A nanobody against an alphaproteobacterial Rieske protein

The target is a Rieske (2Fe-2S) protein from Alphaproteobacteria, possibly a single domain of it.

Target sequence: MSTDIGAAHDFAERQVRIVDVAQRQIGIVRWRGDFYALSNICSHQGGPLCRGVLSGRLGATAPGEIVLDDTVPLIACPWHGWEFDVRTGRAILDPTLRVRTYPVRVAAGRVILDLDRVGAENVLASEA

Starting nanobody, numbered sequentially along the chain: EVQLVESGGGLVQAGGSLRLSCVASGIIVSISPIAWYRQPPGNERDWVATIYGGRTGYADSVKGRFTVSRDNAKNTLYLQMNSLEPEDTATYYCWDHFPEIWGQGTLVTVSS

Folding the sequences together gives this model.
Amino acid sequence: MSTDIGAAHDFAERQVRIVDVAQRQIGIVRWRGDFYALSNICSHQGGPLCRGVLSGRLGATAPGEIVLDDTVPLIACPWHGWEFDVRTGRAILDPTLRVRTYPVRVAAGRVILDLDRVGAENVLASEA
Amino acid sequence: EVQLVESGGGLVQAGGSLRLSCVASGIIVSISPIAWYRQPPGNERDWVATIYGGRTGYADSVKGRFTVSRDNAKNTLYLQMNSLEPEDTATYYCWDHFPEIWGQGTLVTVSS
């Protein structure tokens, strides 16, 4: 089941928008031009994950040189601050905890959400 | 250049203890989400433990037996492994998501 959830240009970069589709609350994230979709139900204790803070990850390549890794979009649940990798739905602290992700694509300028499949980790790709 | 170098592996009897070290260069362990994984012979890599943001996480199979910690002055992550079982036999790796880097691994063999 694929659902058109709006024009791609209406989704702001580095922001999450919660949409209601098929009685599910789903957060739509636009990050570095790509779209991701994940459940608004935090797997830790059920909090509203997508009302949390969306950010990149801090790192350092040398002592005293702080860098931001913008390739890794993280969202922090507002209840207990658990961070999840938006691309995979896995918690950073415990990768066995996971929120459901959903495939999302852009076709003809429209954002298309697929509710029948799990996101990027549902199939191991053997192809480069 | 980012490098992670594990050490401290070896042969130990069931019920024994080992402490593994992961020395990092090119990253700062106090602010990086760094994890321990292990790969049993012939199997996939399994998550063991993570330290991040002053919090720790453990796989159910090691809770209460393993403790992850760090020494910021030495830029080193540790894994204290107690009450070792033969099922803990694996090559242990440390891993950093930013940049995504694995160490070369250190072998732990737990004899029955």

All structures and changes in binding described here are computed predictions, not measurements.

1. With leucine in place of Tyr52 in CDR2, the design underperforms the starting template in silico. The tyrosine hydrogen-bonds to the target's Glu83 and packs against both Glu83 and Ile92. Leucine offers neither a hydroxyl nor a flat ring, which may be why no reliable binding pose emerges.

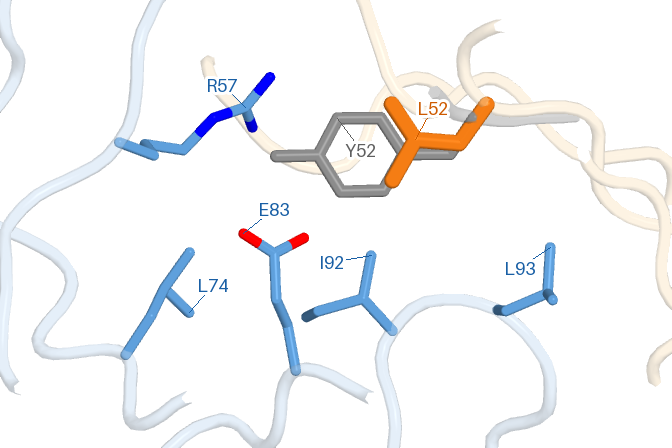
Leucine in place of Tyr52 near the target's Glu83 and Ile92, with the old side chain gray, the new one orange and target residues blue. The close-ups each come from a single predicted structure, whose polar contacts are dashed; the text counts only contacts that most of the models share.

2. Three CDR1 mutations, aspartate in place of Ile28, glutamine in place of Ser32 and alanine in place of Pro33, are together predicted to strengthen binding. The longer Gln32 reaches the target's Gly59, whereas the serine had no stable contact. However, position 28 leaves the target's Ala60 and Pro63, Ala33 only grazes its Ile92, and the binder's Phe98 loses a backbone hydrogen bond to its Arg57. These contacts do not readily explain the gain. This design becomes the template.

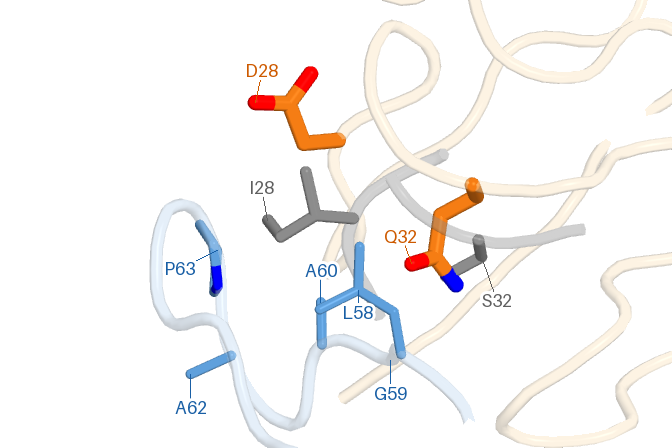
Aspartate in place of Ile28 and glutamine in place of Ser32, with the target's Gly59, Ala60 and Pro63.

3. A design with proline in place of Gly26, alanine in place of Tyr52 and leucine in place of Phe98 is expected to be a much weaker binder. It has no dependable pose. Gly26 was peripheral, but Tyr52 engaged the target's Glu83 and Ile92, and Phe98 in CDR3 lay against its Arg57, Gly59, Val67 and Asp69. Losing both rings is a plausible cause.

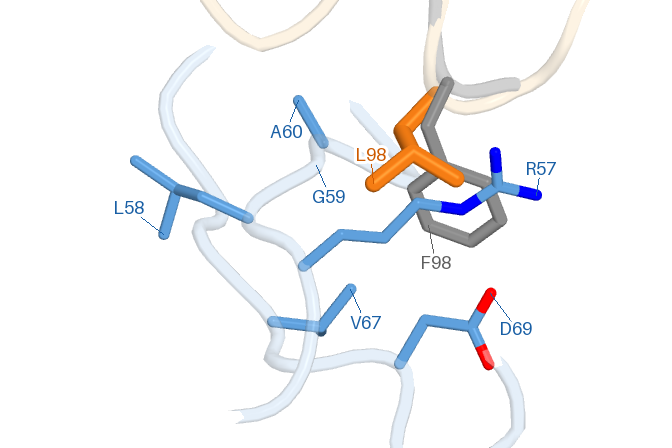
Leucine in place of Phe98, laid onto the template's pose, with the target's Arg57, Gly59, Val67 and Asp69.

4. Arginine in place of Pro99 in CDR3 is predicted to boost binding greatly. Neither residue holds a steady contact with the target, so the effect seems indirect, perhaps through freeing the loop from proline's rigid backbone. The pose shifts: Gln32 leaves the target's Gly59, and both its side chain and the Ile31 backbone hydrogen-bond to the target's Arg57. Tyr52 trades the target's Glu83 for the backbone of Leu58. The mutation is carried forward.

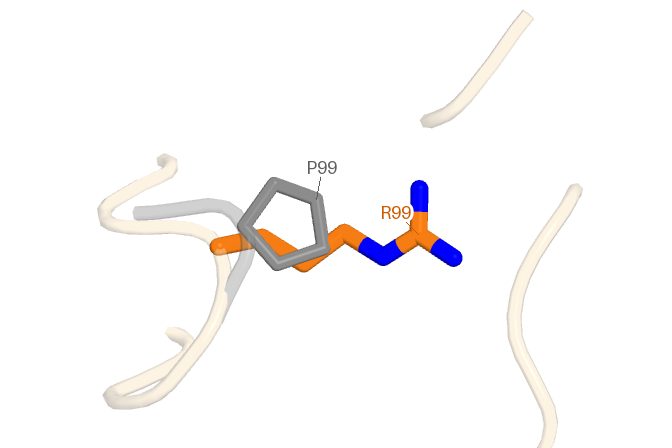
Arginine in place of Pro99, with the old binder laid onto the new pose and no target residue close enough to draw.

5. Methionine in place of Ile34 in CDR1 is predicted to diminish binding. Neither side chain steadily touches the target, yet the pose moves, possibly because the nanobody repacks internally. The binder's Glu100 gains a salt bridge with the target's Arg87, but hydrogen bonds from Ile31, Thr50 and Tyr52 to the target's Arg57, Leu93 and Leu58, respectively, are lost. The template is unchanged.

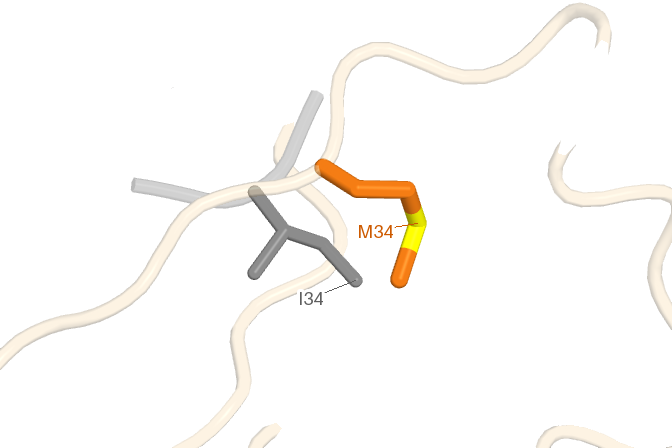
Methionine in place of Ile34, with no target residue close enough to draw.

6. With aspartate in place of Gly53 in CDR2, the nanobody is expected to be a weaker binder. The glycine brushed the target's Leu58, while the aspartate finds no partner, and neighbouring Tyr52 loses its hydrogen bond and packing with Leu58. A charged side chain may sit poorly beside this leucine, or the loop may need glycine's flexibility.

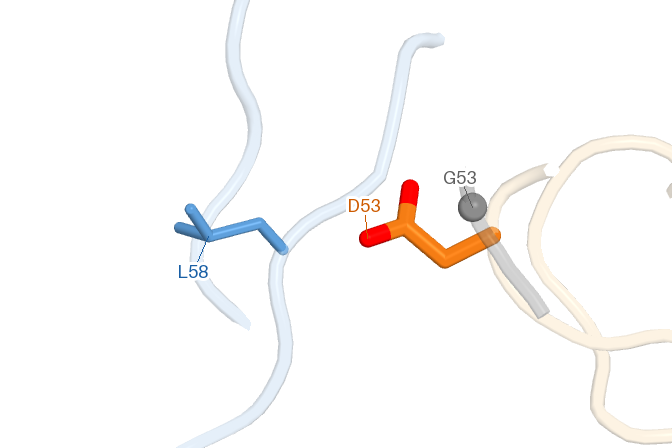
Aspartate in place of Gly53, with the target's Leu58.

7. The design carrying tryptophan in place of Phe98 underperforms the template in silico. The larger ring keeps the phenylalanine's contacts with the target's Arg57, Val72 and Ile92 and adds Leu74, while the residue's backbone hydrogen-bonds to the target's Arg87. The richer contacts leave the result unexplained.

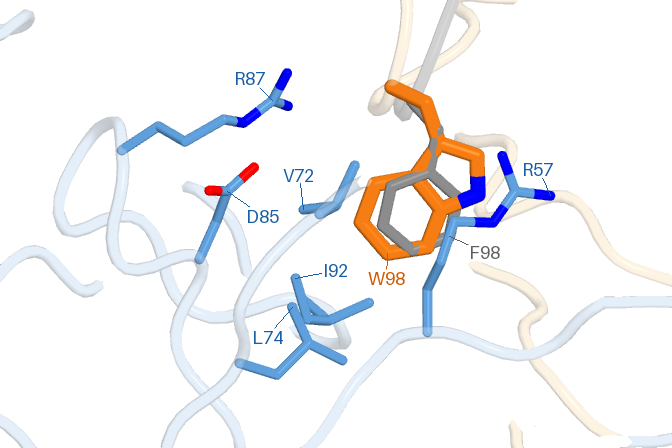
Tryptophan in place of Phe98, with the target's Arg57, Val72, Leu74, Arg87 and Ile92.

8. Histidine in place of Tyr52 is predicted to weaken binding sharply. In this template the tyrosine hydrogen-bonds to the backbone of the target's Leu58 and packs against Leu58, Leu74 and Ile92. Histidine retains only Ile92, suggesting that its smaller, more polar ring cannot span the site. As the pose shifts, Ile31 loses its bond to the target's Arg57, and new contacts from Asp28 to the target's Ala60 and Glu100 to its Arg87 do not compensate.

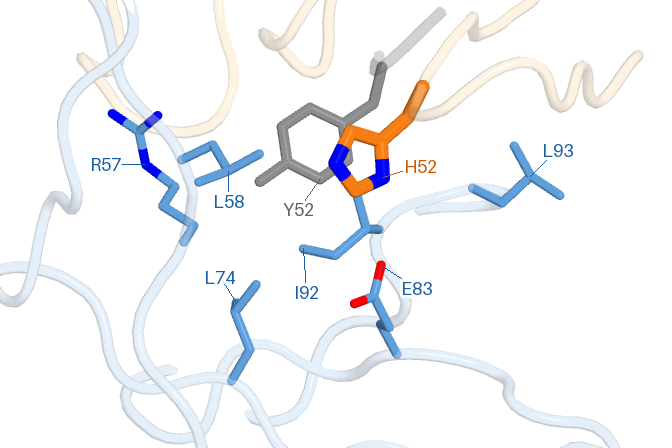
Histidine in place of Tyr52, with the target's Leu58, Leu74 and Ile92.

9. Combining threonine in place of Ile31, serine in place of Gly53 and tyrosine in place of Phe98 gives what is expected to be a weaker binder. Ile31 covered the target's Leu58 to Ala60 and bonded to Arg57, whereas the smaller threonine touches only Ile66. In a shifted pose, Tyr98 lies on the target's Gly59, Val67 and Asp69 and bonds to Arg57 through its backbone. Gln32 moves from that arginine to Gly59 and Ala60, while Ser53 and Tyr52 are both out of contact with the target's Leu58. No single mutation can be blamed.

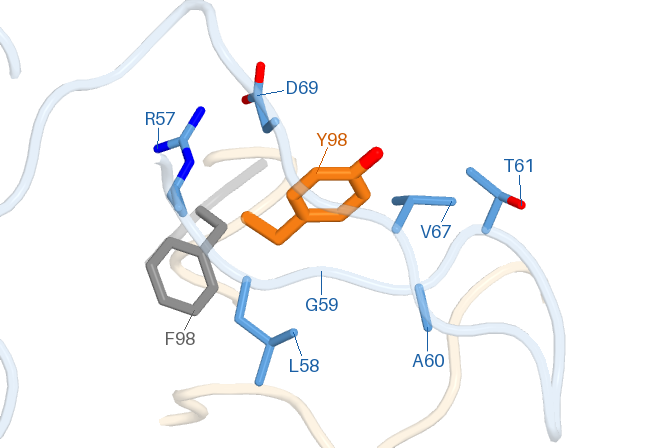
Tyrosine in place of Phe98, with the old binder laid onto the new pose and the target's Arg57, Gly59, Val67 and Asp69 drawn.

10. Asparagine in place of Thr50, isoleucine in place of Tyr52 and glutamate in place of Thr56, all in CDR2, are predicted to diminish binding severely. No credible pose is found. Thr50 packed on the target's Leu93 and hydrogen-bonded to its backbone, while Thr56 only skimmed it. Added polarity beside that leucine may contribute, although losing Tyr52 could suffice.

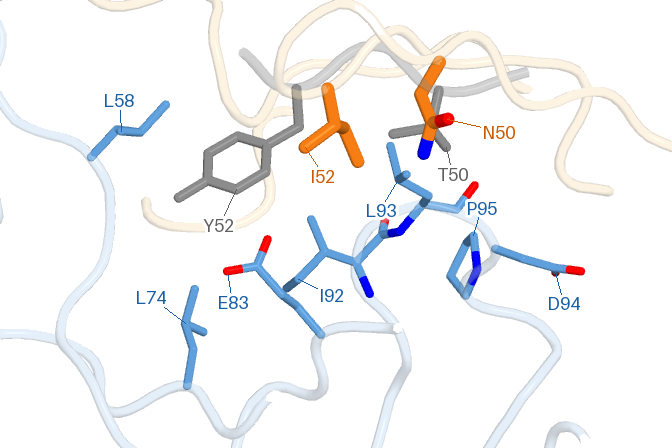
Isoleucine in place of Tyr52 and asparagine in place of Thr50, laid onto the template's pose, with the target's Leu58, Ile92 and Leu93.

11. With tyrosine in place of Asp28, methionine in place of Ile34 and serine in place of His97, the design outperforms the template in silico. The aspartate scarcely reached the target's Ala60, but Tyr28 lies along the loop from Ala60 to Pro63 and forms a backbone-to-backbone hydrogen bond with Ala60. A broad ring plausibly suits these small, uncharged residues. In CDR3, position 97 exchanges contacts with the target's Asp85, Arg90 and Ile92 for a backbone bond to Arg57. The pose shifts, returning Tyr52 to the target's Glu83 and Gln32 to its Gly59 at the expense of the hydrogen bonds gained in design 4. Met34 makes no steady contact and was unfavorable alone, so it may be a passenger. All three mutations enter the template.

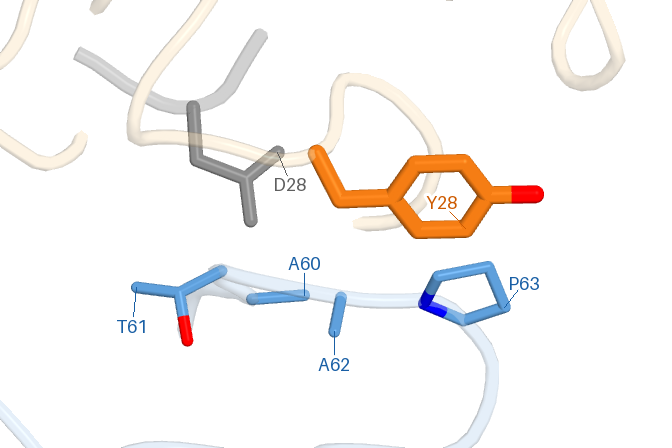
Tyrosine in place of Asp28, with the target's Ala60, Thr61, Ala62 and Pro63.

12. On the new template, tryptophan in place of Phe98 is predicted to weaken binding substantially. Both rings pack against the target's Leu58, Gly59, Val67 and Asp69, but the backbone bond to Arg57 disappears. Although Tyr52 and Ser97 gain some packing, Tyr28 and Ile31 lose hold of the target's Ala60, suggesting that the extra bulk displaces CDR1.

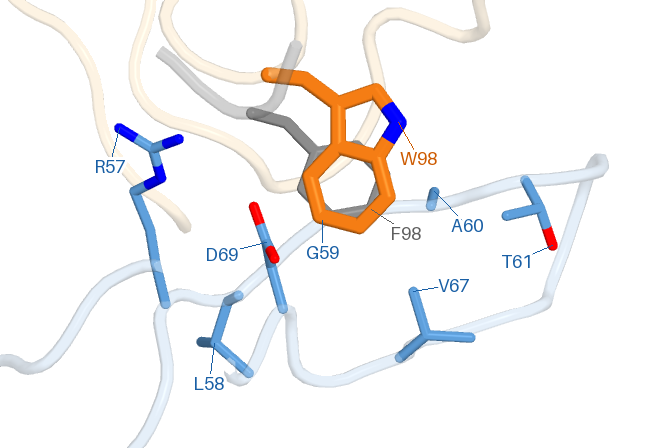
Tryptophan in place of Phe98, with the target's Arg57, Leu58, Gly59, Val67 and Asp69.

13. A design with arginine in place of Tyr28, arginine in place of Phe98 and threonine in place of Glu100 underperforms by a wide margin in silico. Its pose cannot be assigned with confidence. Two packing rings are removed, along with the glutamate's salt bridges to the target's Arg57 and Arg87. Positive charge near those arginines is probably unfavorable too.

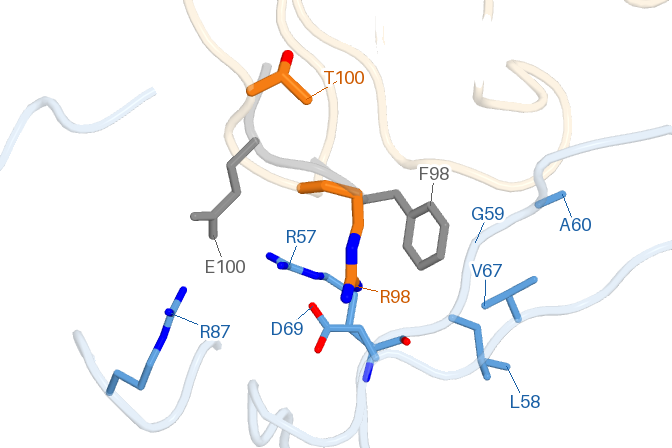
Arginine in place of Phe98 and threonine in place of Glu100, laid onto the template's pose, with the target's Arg57, Asp69 and Arg87.

14. Leucine in place of Ala33, histidine in place of Tyr52 and aspartate in place of Phe98 are expected to make a far weaker binder. The modelling settles on no reliable pose. Ala33 had only slight contact with the target's Ile92, and histidine at 52 was already unfavorable alone. Asp98 would bring negative charge toward the target's Val67 and Asp69, where a nonpolar ring had packed.

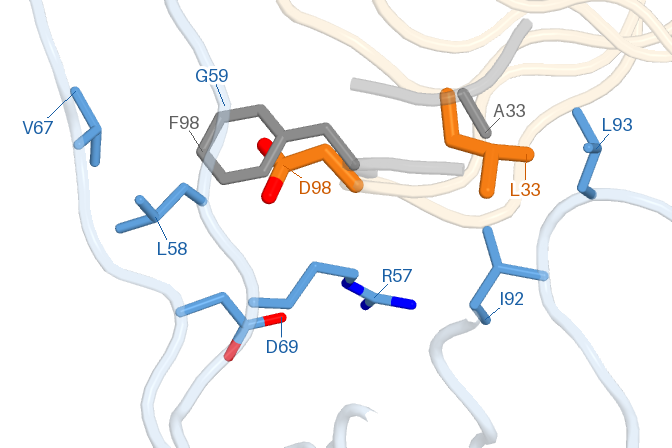
Aspartate in place of Phe98 and leucine in place of Ala33, laid onto the template's pose, with the target's Val67, Asp69 and Ile92.

15. Binding is predicted to weaken markedly with threonine in place of Tyr28, serine in place of Gln32 and phenylalanine in place of Tyr52. Thr28 keeps the backbone bond to the target's Ala60 and adds a bond to Ala62, but covers less of the loop. Ser32 barely reaches the target's Gly59. Phe52 still packs on the target's Ile92 but, lacking a hydroxyl, loses Glu83. Any of these losses may contribute.

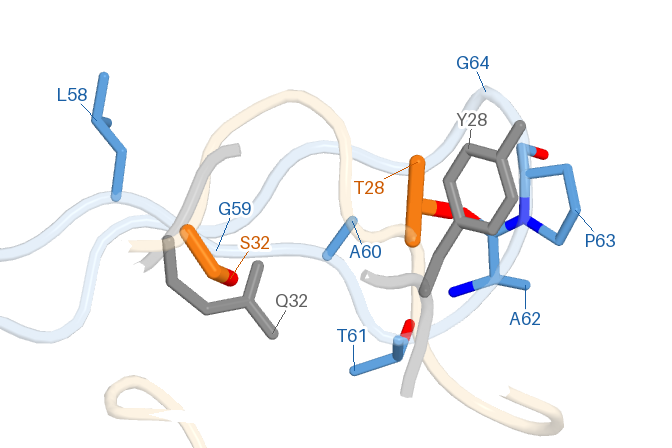
Threonine in place of Tyr28 and serine in place of Gln32, with the target's Gly59, Ala60, Ala62 and Pro63.

16. With leucine in place of Tyr28, asparagine in place of Tyr52 and leucine in place of Arg55, the design greatly underperforms in silico. Leu28 preserves most of the loop contacts. Asn52 still hydrogen-bonds to the target's Glu83 but no longer packs on it or Ile92, hinting that the bond alone is insufficient. In CDR2, Leu55 stays against the target's Leu93 but cannot reproduce the arginine's bond to the backbone of the target's His80.

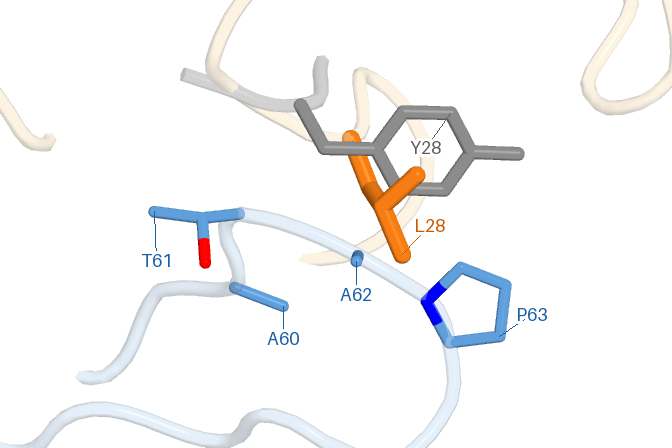
Leucine in place of Tyr28, with the target's Ala60, Ala62 and Pro63.

17. Aspartate in place of Glu100 in CDR3 is predicted to diminish binding considerably. The glutamate packs on the target's Arg57 and forms salt bridges with Arg57 and Arg87, whereas aspartate holds no steady contact. Since the charge is the same, the missing methylene probably leaves the carboxylate out of reach. The pose also shifts, taking Ile31 off the target's Ala60 and Phe98 off its Leu58.

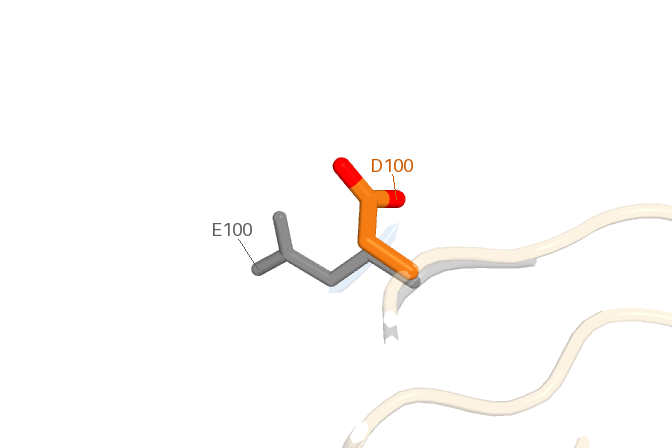
Aspartate in place of Glu100, with the old binder laid onto the new pose and no target residue close enough to draw.

18. Lysine in place of Ile27, tyrosine in place of Ile31 and asparagine in place of Gln32 yield what is expected to be a much weaker binder. No trustworthy pose results. Ile27 was marginal, but Ile31 nestled against the target's Leu58, Gly59, Ala60 and Ile66, and Gln32 rested on Gly59. Tyrosine may be too bulky there and asparagine too short, though their effects cannot be separated.

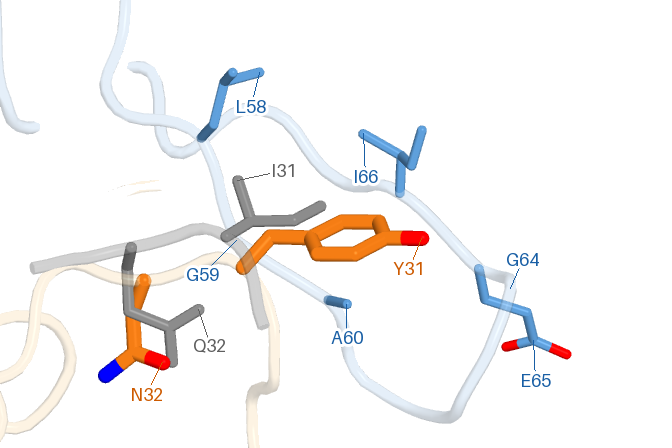
Tyrosine in place of Ile31 and asparagine in place of Gln32, with the target's Leu58, Gly59, Ala60 and Ile66.

Design 11 is the best overall and is predicted to bind far more strongly than the starting nanobody, with moderate confidence in its modelled interface. It carries Tyr28, Gln32, Ala33, Met34, Ser97 and Arg99.

Final sequence: EVQLVESGGGLVQAGGSLRLSCVASGIYVSIQAMAWYRQPPGNERDWVATIYGGRTGYADSVKGRFTVSRDNAKNTLYLQMNSLEPEDTATYYCWDSFREIWGQGTLVTVSS

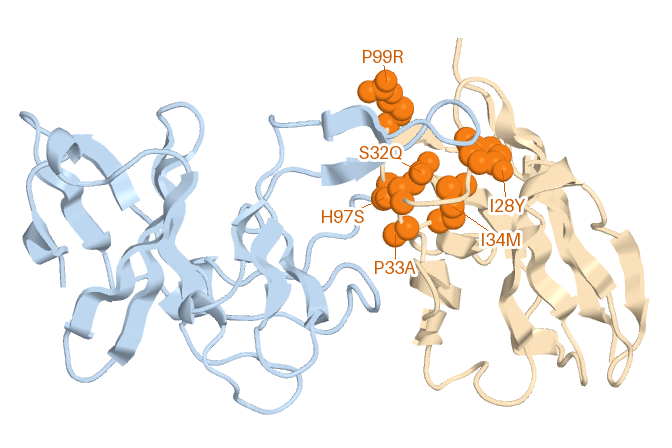
The final complex, with the target pale blue, the binder pale orange and side chains that differ from the start as orange spheres.

The predictions favor a binder that follows the target from Arg57 to Pro63 while also holding the patch around Glu83, Ile92 and Leu93. The best-supported preferences are tyrosine at 52, offering both a ring for the target's Ile92 and a hydroxyl for Glu83; phenylalanine at 98, against its Leu58, Gly59, Val67 and Asp69; and glutamate at 100, long enough to reach its Arg57 and Arg87. Arginine is favored over proline at 99, apparently indirectly.

On evidence from combined mutations only, the predictions also favor a broad ring at 28, a branched nonpolar residue at 31 and glutamine at 32 along the target's Leu58 to Pro63, with Thr50 and Arg55 hydrogen-bonding to the target's backbone at Leu93 and His80. Framework Trp47 packs on the target's Asp94 to Thr96 but is never varied. The changes to avoid are replacing Tyr52, enlarging Phe98 to tryptophan, shortening Glu100 and, at least in the pose where it was tried, putting aspartate at 53.